Mutating an antibody Fv against a transketolase C-terminal domain-containing protein

Target sequence: MLPIGKARTVCEGEDLTIVSWGASVVQCMQAIEKTERSIELIDLRTLYPFDMEAVEASVRKTGRCVIVHEAPKTGGFGAEIATRIMERCFLHLEAPVQRVAGFDTIMPYYKLELEYLPDTERIGLAIDEISAY

Starting Fv: VH: QVQLVESGGGVVQPGRSLRLSCAASGFAVSSVFMHWVRQAPGKGLEWVAVISGFNGDTYSVDSVKGRFTISRDNSKNTLFLQMNSLRAEDTAVYYCAKAIPGNHNRGNMDVWGQGTTVTVSS VL: QSVLTQPPSVSAAPGQKVTISCSGSSSLPPDYEVSWYQQLPGTAPKLLIYDNNKRPSGIPDRFSGSKSGTSTTLGITGLQTGDEADYYCGTIDDAKNTVVFGGGTKLTVL

Predicted complex (target, then binder):
């Protein structure tokens, strides 16, 4: 069992790091199945504290990072992680860090789970975009 | 085919300024990380500064922060090092170098120029 | 102190093998990667090895690199008088977003 505050490597890869947590991890796995790229998926598991050390080590290896999380994208924790990666992995990055989240929306509560999770198509587009650098 | 040529070196007095140029051919300076590295007479290599290929962000060694500025002009495919408030310890051969494109380690410098000499003395 | 430490000099006879070490400080992450540069007298540095053990195109296979723990090694076999040069290891210092070089090793071919 992993200690509290330690990330889980869901799958190992060499070309691209996906950092995710919560329900979005399932969407990431589905997107990874649809590509032949070698993708490392890091499940943060917890955000307070979160395992920045594991994220940095993965990004130093792959040079590319996509952060995938639930809505909201604006003001969400994904921006904090992206900023830290850009500051701490500057000389390893082959591309700007990408973020994929569910839509920022004000909707009836019964629809929020559908809009709060990024779909696999949007994750796949981000994978393609960052890989083109 | 890929080539880097430095120019702008010379002899200057302490406290003066100098601008080095690095003309690139065979690639776009905007497509890779570019570095300046210097070597004092009889000494080893000292890294000076870097500029990012994709967003233009820069970093430099502490000893030159606030005095030296790395920059580029994409239309002229040229890298620059603006050196202000020069000191005797800045005397060195200055090389420009490019990072390997598509490599996760932007500190790996695969093509170097011939160097240009800066001498700071009274 | 120094982020990368190299011996100041090494020597060997033509045709022999020599190794040059590069030790990383504990401030570097365990997965740090090293590059090696050759500087012939009066010339600019030339990349020999990157990512610990990869050779750029045009570098003969008698140059090799390896890493074990916090130490990396440049190996040169079949020494030639033309190999007499200064050799530098380099790495990224992620804490400062800088590149650092070792102090250099002078290879003498006797």
């Amino acid at each position: 069992m992993l200690p509290i505050g330690k990330a889980r490597t869901v799958c190992e890869g060499e070309d691209l790091t996906i950092v995710s947590w919560g329900a979005s991890v399932v969407q990431c796995m589905q997107a990874i199945e649809k590509t032949e790229r070698s993708i490392e998926l890091i499940d943060l598991r917890t955000l307070y504290p979160f395992d920045m050390e594991a994220v940095e080590a993965s990004v130093r290896k792959t040079g590319r990072c996509v952060i995938v999380h639930e809505a909201p994208k604006t003001g969400g924790f994904g921006a904090e992680i992206a900023t830290r990666i850009m500051e701490r992995c500057f000389l390893h990055l082959e591309a700007p860090v990408q973020r994929v989240a569910g839509f920022d929306t004000i909707m009836p509560y019964y629809k929020l789970e559908l809009e709060y999770l990024p779909d696999t198509e949007r994750i796949g587009l981000a994978i393609d975009e960052i890989s083109a650098y | 085919q890929v080539q880097l040529v430095e120019s702008g070196g010379g002899v200057v007095q302490p406290g003066r300024s100098l601008r080095l140029s690095c003309a690139a051919s065979g690639f776009a300076v905007s497509s890779v990380f570019m570095h300046w590295v210097r070597q004092a007479p009889g000494k080893g290599l000292e890294w000076v500064a870097v500029i990012s290929g994709f967003n233009g962000d820069t970093y430099s060694v502490d000893s030159v922060k606030g005095r030296f500025t790395i920059s580029r002009d994409n239309s002229k495919n040229t890298l620059f090092l603006q050196m202000n408030s020069l000191r005797a310890e800045d005397t060195a051969v200055y090389y420009c170098a490019k990072a390997i494109p598509g490599n996760h380690n932007r500190g790996n410098m695969d093509v170097w120029g011939q160097g240009t000499t800066v001498t700071v003395s009274s | 102190q120094s982020v990368l430490t190299q011996p100041p000099s090494v020597s060997a006879a033509p045709g022999q093998k020599v190794t040059i070490s590069c030790s990383g400080s504990s401030s570097l992450p365990p997965d740090y990667e090293v590059s090696w540069y050759q500087q012939l007298p009066g010339t600019a540095p030339k990349l020999l090895i990157y990512d610990n053990n990869k050779r750029p195109s045009g570098i003969p296979d008698r140059f090799s690199g390896s890493k074990s723990g916090t130490s990396t090694t440049l190996g040169i076999t079949g020494l030639q008088t033309g190999d007499e040069a200064d050799y530098y290891c380099g790495t990224i210092d992620d804490a400062k977003n800088t590149v650092v070089f070792g102090g250099g090793t002078k290879l003498t071919v006797l």

The site on this transketolase C-terminal domain-containing protein centred on helical Phe90, Leu91 and His92 and the following loop, Leu93 to Pro96, with Arg60 and Lys61 alongside. All structures and binding effects described here were inferred by computation, and none was measured. Numbering is sequential along each chain. Antibody residues are marked heavy-chain or light-chain, and their contact partners belong to the target. Each candidate was compared with the parent, the best design up to that point.

1. Heavy-chain Tyr59→Leu was predicted to be neutral. Leucine lay against target Phe90 as tyrosine had, suggesting that this contact did not require an aromatic ring. Heavy-chain Phe33 lost its contact with Leu91, and light-chain Asn97 its contact with Phe90. The parent was retained.

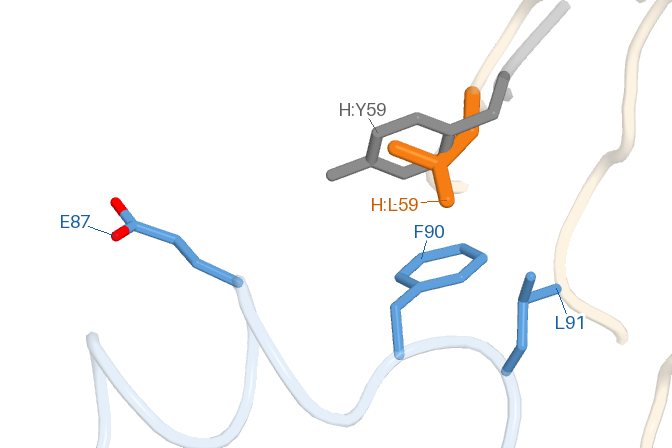
Heavy-chain Tyr59→Leu beside target Glu87, Phe90 and Leu91, with the old side chain gray, the new one orange and target residues blue. Each close-up shows one of several predicted models, with close polar atoms joined by dashes; the text counts only contacts that most of the models share.

2. Heavy-chain Gly107→Ala ranked higher and became the parent. Both residues only grazed Leu91, and heavy-chain Arg106 lost a hydrogen bond to the Glu94 backbone, so the contacts did not explain the gain. Alanine may have restricted the flexibility of CDR-H3.

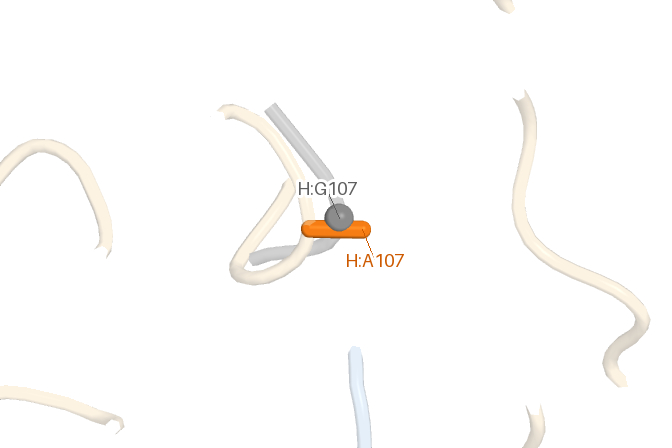
Heavy-chain Gly107→Ala, with no target residue near enough to draw.

3. Heavy-chain Gly102→Arg with His104→Met was strongly disfavored by the calculation. Arginine, like glycine, scarcely reached Glu94. Methionine exchanged histidine's contact with Lys61 for Thr62, Gly63 and Glu94, and its backbone kept the hydrogen bond to His92 but lost the one to Glu94. That loss may have contributed, although neither mutation was tested alone.

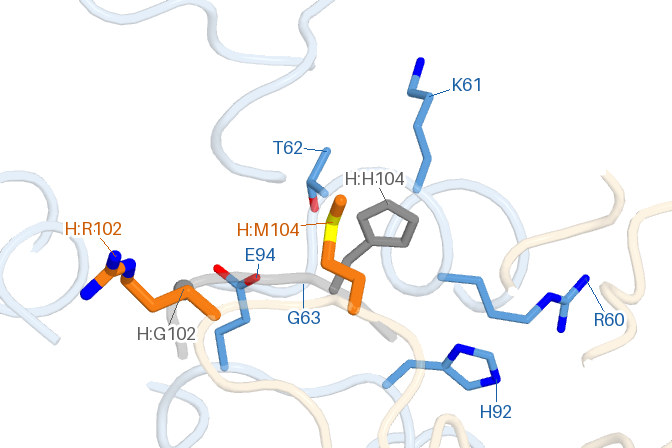
Heavy-chain Gly102→Arg and His104→Met with target Arg60 to Gly63, His92 and Glu94.

4. Light-chain Asn97→Val left the ranking essentially unchanged and was not kept. Valine preserved the contact with Phe90 but could not donate asparagine's hydrogen bond to the Glu87 backbone, which therefore appeared dispensable.

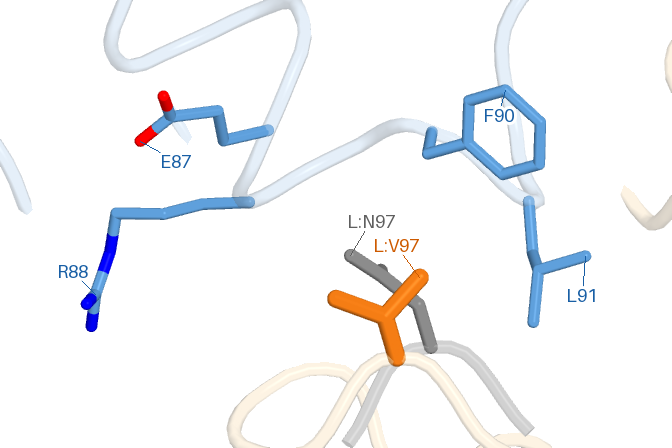
Light-chain Asn97→Val near target Glu87, Arg88, Phe90 and Leu91.

5. With heavy-chain Arg106→Asn and light-chain Glu33→Leu, the modelled interface improved, and both were carried forward. Asparagine retained the packing and backbone-to-backbone hydrogen bond with Leu91, gave up contact with His92, and added hydrogen bonds to the backbones of Leu91 and Leu93. Heavy-chain His104 also gained a bond to the Lys61 backbone and contact with Thr62. A short amide suits exposed peptide groups and was the likelier cause, since the light-chain position had no persistent contact before or after, but the two mutations were not separated.

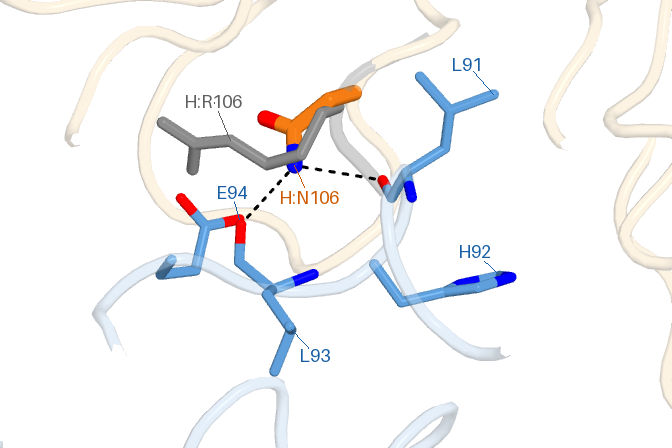
Heavy-chain Arg106→Asn alongside target Leu91 to Glu94.

6. Heavy-chain Ser52→Ala with light-chain Tyr32→Gly was predicted to be beneficial, giving a new parent. Alanine kept serine's contact with Phe90, offering the ring a less polar neighbour, while neither light-chain residue engaged the target steadily. The salt bridge to Arg60 passed from light-chain Asp31 to light-chain Asp94, light-chain Pro29 left Arg60, and heavy-chain Phe54 reached Tyr133. Either mutation could have produced the gain, possibly through this rearrangement.

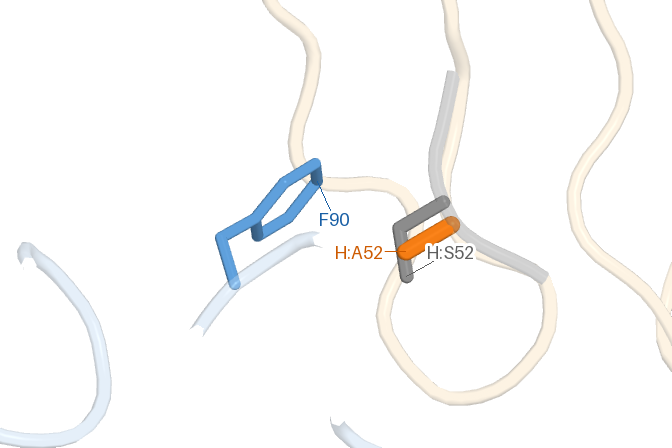
Heavy-chain Ser52→Ala beside target Phe90.

7. Heavy-chain Asn55→Tyr with Gly102→Gln ranked level with the parent and was set aside. Tyrosine rested on Pro96, whereas asparagine had only brushed Met86. Glutamine formed hydrogen bonds to Arg64 and the Tyr133 backbone in place of glycine's backbone bond to Glu94. Reaching more target residues brought no net predicted benefit.

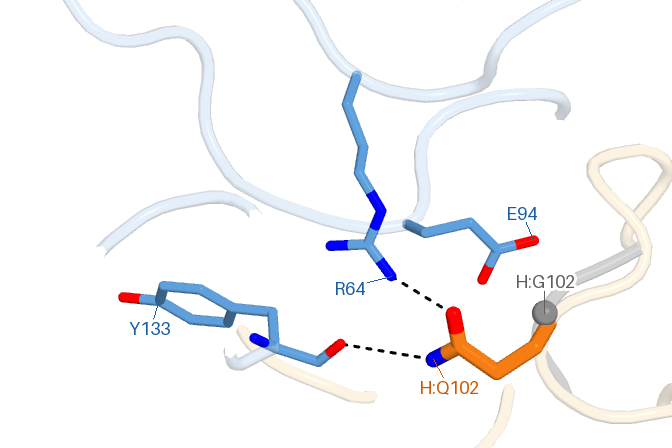
Heavy-chain Gly102→Gln with target Arg64, Glu94 and Tyr133.

8. For heavy-chain Val50→Ile with light-chain Asn97→Phe, the predicted effect was strongly negative. Isoleucine stayed on Leu91, but heavy-chain Phe33 lost its contact there. The new phenylalanine lay against Glu87 and Arg88, giving up Phe90 and the Glu87 backbone bond. Valine had shed that bond harmlessly in candidate 4, so added bulk at one or both positions seemed the better explanation.

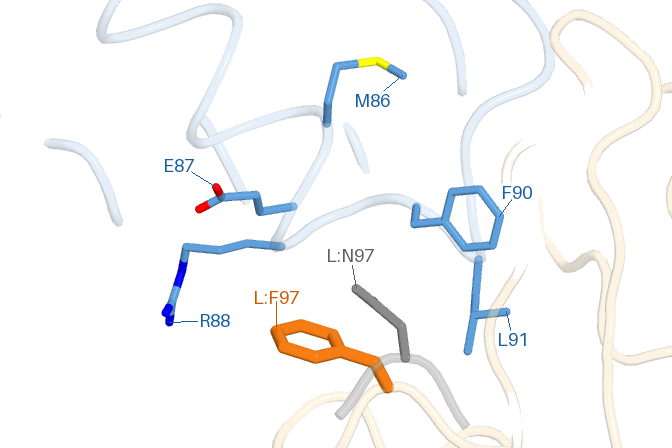
Light-chain Asn97→Phe near target Met86, Glu87, Arg88, Phe90 and Leu91.

9. Light-chain Ile92→Leu with Asn97→Phe ranked far lower. Leucine maintained the contacts with Leu91 and His92. Phenylalanine touched Glu87, Arg88 and this time Phe90, again without the Glu87 bond, and the heavy-chain Gly102 backbone lost its bond to Glu94. The shared phenylalanine was the natural suspect in candidates 8 and 9, though each also altered a residue touching Leu91.

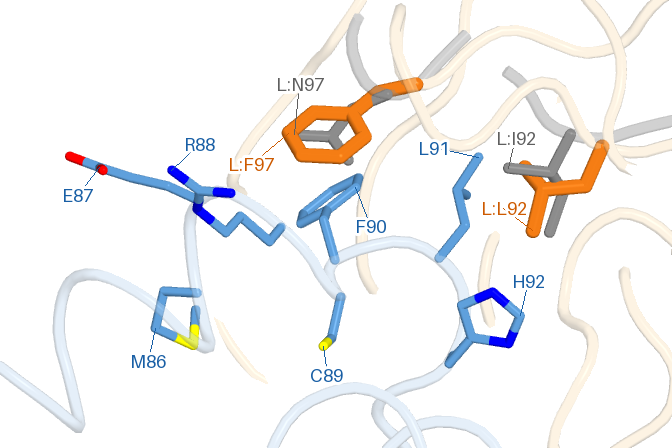
Light-chain Ile92→Leu and Asn97→Phe along target Met86 to His92.

10. Heavy-chain Phe54→Leu was predicted to be deleterious. The ring had spanned Met86, Leu93, Glu94, Ala95, Pro96 and Tyr133, of which leucine retained only Tyr133. A new hydrogen bond from heavy-chain Asn106 to Glu94 did not compensate. This largely nonpolar patch appeared to need a broad, flat side chain.

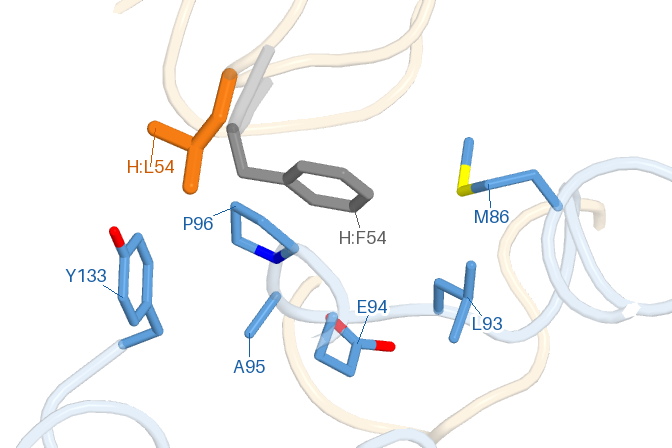
Heavy-chain Phe54→Leu with target Met86, Leu93 to Pro96 and Tyr133.

11. After heavy-chain Asn106→Ile, the modelled interface deteriorated sharply. Isoleucine still touched Leu91, but every hydrogen bond from this position to Leu91 and Leu93 disappeared, including the one between backbones. Heavy-chain Val50 also lost Leu91, and light-chain Asn97 lost Phe90. Besides removing the amide, the β-branched residue probably displaced the loop backbone.

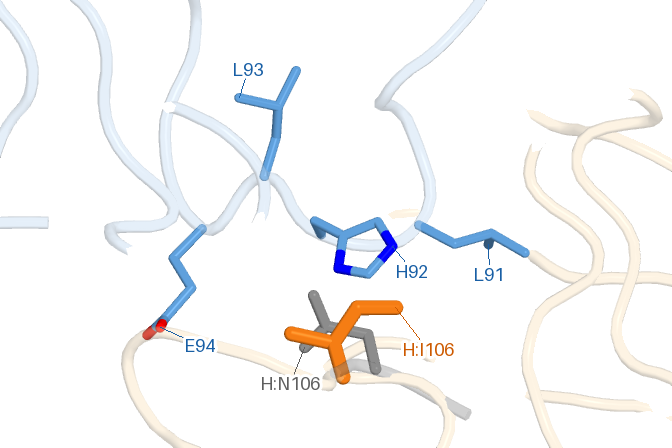
Heavy-chain Asn106→Ile beside target Leu91 to Glu94.

12. Heavy-chain Asn103→Gly with light-chain Ala95→Val had no appreciable predicted effect, and the parent stood. The heavy-chain residue bonded to Glu94 through its backbone, which glycine could also do. The light-chain position made no lasting contact in either form. An added hydrogen bond from heavy-chain His104 to Glu94 brought no evident advantage.

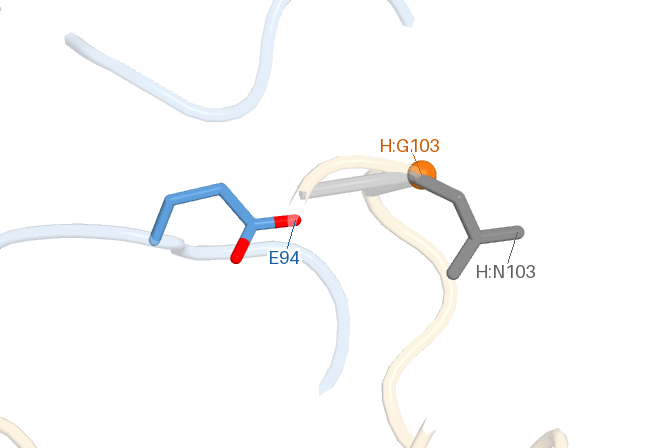
Heavy-chain Asn103→Gly next to target Glu94.

13. Heavy-chain Phe33→Ile was disfavored by the calculation. Phenylalanine had packed against Phe90 and Leu91, whereas isoleucine only skimmed them and Leu93. Its shorter reach presumably loosened the hydrophobic centre, despite a new bond from heavy-chain His104 to Glu94.

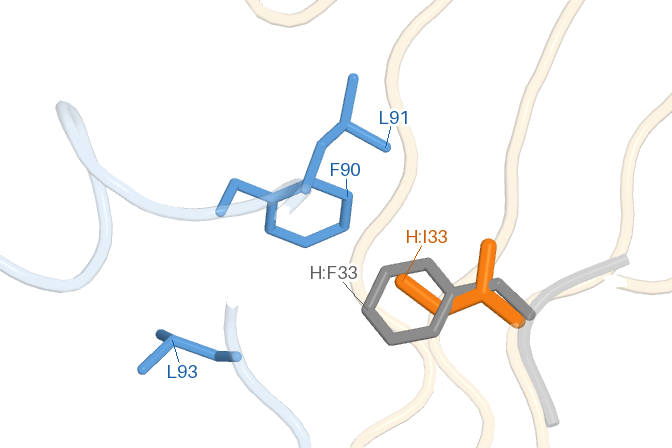
Heavy-chain Phe33→Ile with target Phe90, Leu91 and Leu93.

14. Heavy-chain Asn55→Tyr with Tyr59→Leu ranked lower. The new tyrosine replaced a marginal Met86 contact with packing along Glu94 to Pro96 and a bond to the Leu93 backbone, while leucine remained on Phe90. Heavy-chain Ala52 lost Phe90, however, and Glu94 traded bonds with the backbones of heavy-chain Gly102 and Asn103 for bonds with heavy-chain His104 and Asn106. Both mutations had appeared in neutral candidates, suggesting that their cost depended on context.

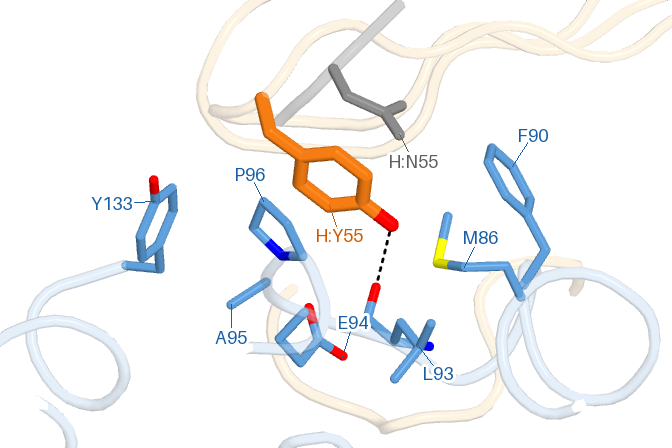
Heavy-chain Asn55→Tyr near target Met86, Phe90, Leu93 to Pro96 and Tyr133.

15. Heavy-chain Tyr59→Trp with Asn106→Tyr had a negative predicted effect. Tryptophan kept Phe90 and added Glu87. Tyrosine preserved the backbone pairing with Leu91, spread along Leu91 to Glu94 and bonded to Glu94, but lacked asparagine's other bonds to the target backbone. The backbones of heavy-chain Gly102, Asn103 and His104 all lost their bonds to Glu94. The larger rings may have pushed CDR-H3 out of register.

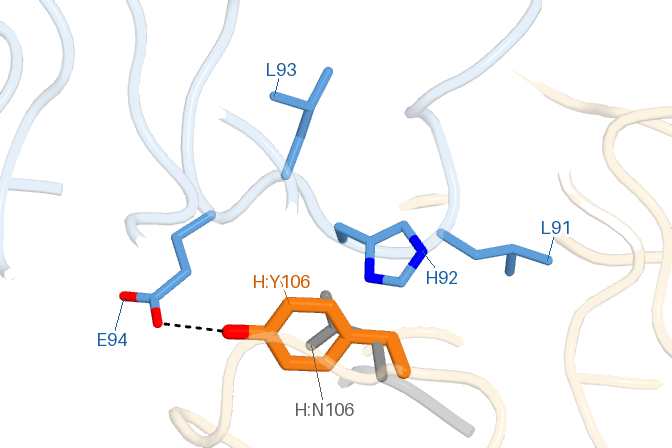
Heavy-chain Asn106→Tyr alongside target Leu91 to Glu94.

16. Heavy-chain Phe33→Ala with Asn106→His was predicted to be neutral and was not adopted. Alanine gave up Phe90 and Leu91. Histidine kept the Leu91 bonds, lost the Leu93 bond, and added packing against His92 and Leu93 and a bond to Glu94. Heavy-chain Phe54 lost Tyr133, and heavy-chain Gly102 and Asn103 lost their Glu94 bonds. Given candidate 13, histidine may have offset the missing ring, but neither mutation was isolated.

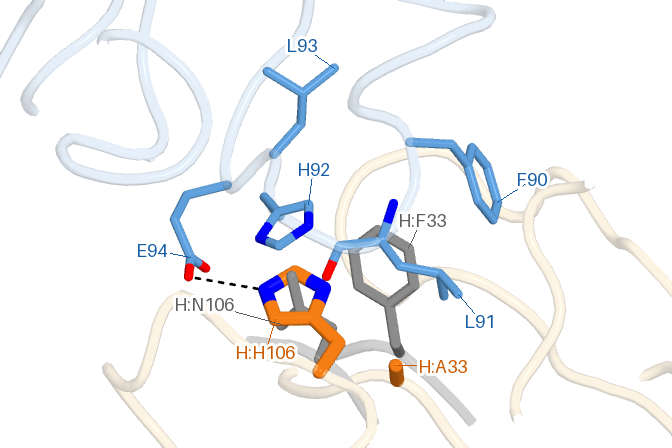
Heavy-chain Phe33→Ala and Asn106→His with target Phe90 to Glu94.

17. Heavy-chain Pro101→Asn ranked about the same, leaving the parent in place. Neither residue contacted the target consistently. Neighbouring heavy-chain Gly102 lost its backbone bond to Glu94, apparently at little cost.

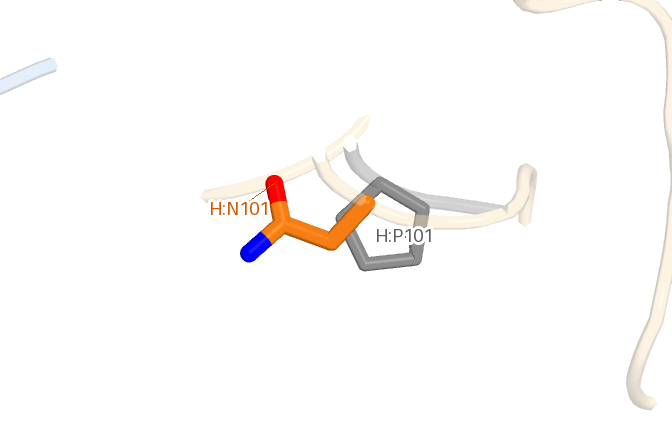
Heavy-chain Pro101→Asn, with no target residue within drawing distance.

Candidate 6 was the best design overall, ranking far above the start with a confidently predicted interface. It carried heavy-chain Ser52→Ala, Arg106→Asn and Gly107→Ala, together with light-chain Tyr32→Gly and Glu33→Leu.

Final Fv: VH: QVQLVESGGGVVQPGRSLRLSCAASGFAVSSVFMHWVRQAPGKGLEWVAVIAGFNGDTYSVDSVKGRFTISRDNSKNTLFLQMNSLRAEDTAVYYCAKAIPGNHNNANMDVWGQGTTVTVSS VL: QSVLTQPPSVSAAPGQKVTISCSGSSSLPPDGLVSWYQQLPGTAPKLLIYDNNKRPSGIPDRFSGSKSGTSTTLGITGLQTGDEADYYCGTIDDAKNTVVFGGGTKLTVL

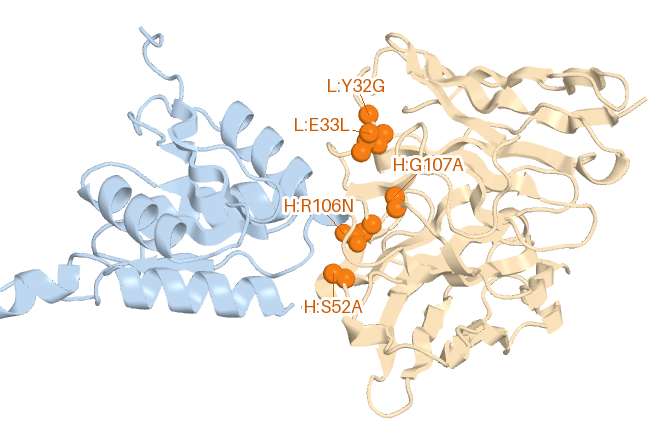
The final complex, with the target pale blue, the binder pale orange and side chains that differ from the start as orange spheres.

The predictions favored a close-fitting, mostly hydrophobic surround for target Phe90 and Leu91, including heavy-chain Phe33, Val50, Ala52 and Tyr59 and light-chain Ile92. Phenylalanine was preferred to the branched aliphatic residues tried at heavy-chain positions 33 and 54, the latter covering the patch around Leu93 to Pro96. Heavy-chain position 106 was best served by a compact polar residue bonding to the target backbone, with alanine next to it at 107. Heavy-chain His104 against Lys61 to Gly63, and light-chain Asp94 against Arg60 and His92, completed the modelled interface, although neither was tested alone.

The calculations argued against isoleucine at heavy-chain position 106 and, less directly, against a bulky ring at light-chain position 97. They favored preserving the central packing and the backbone pairing with Leu91 over using larger side chains to collect extra contacts.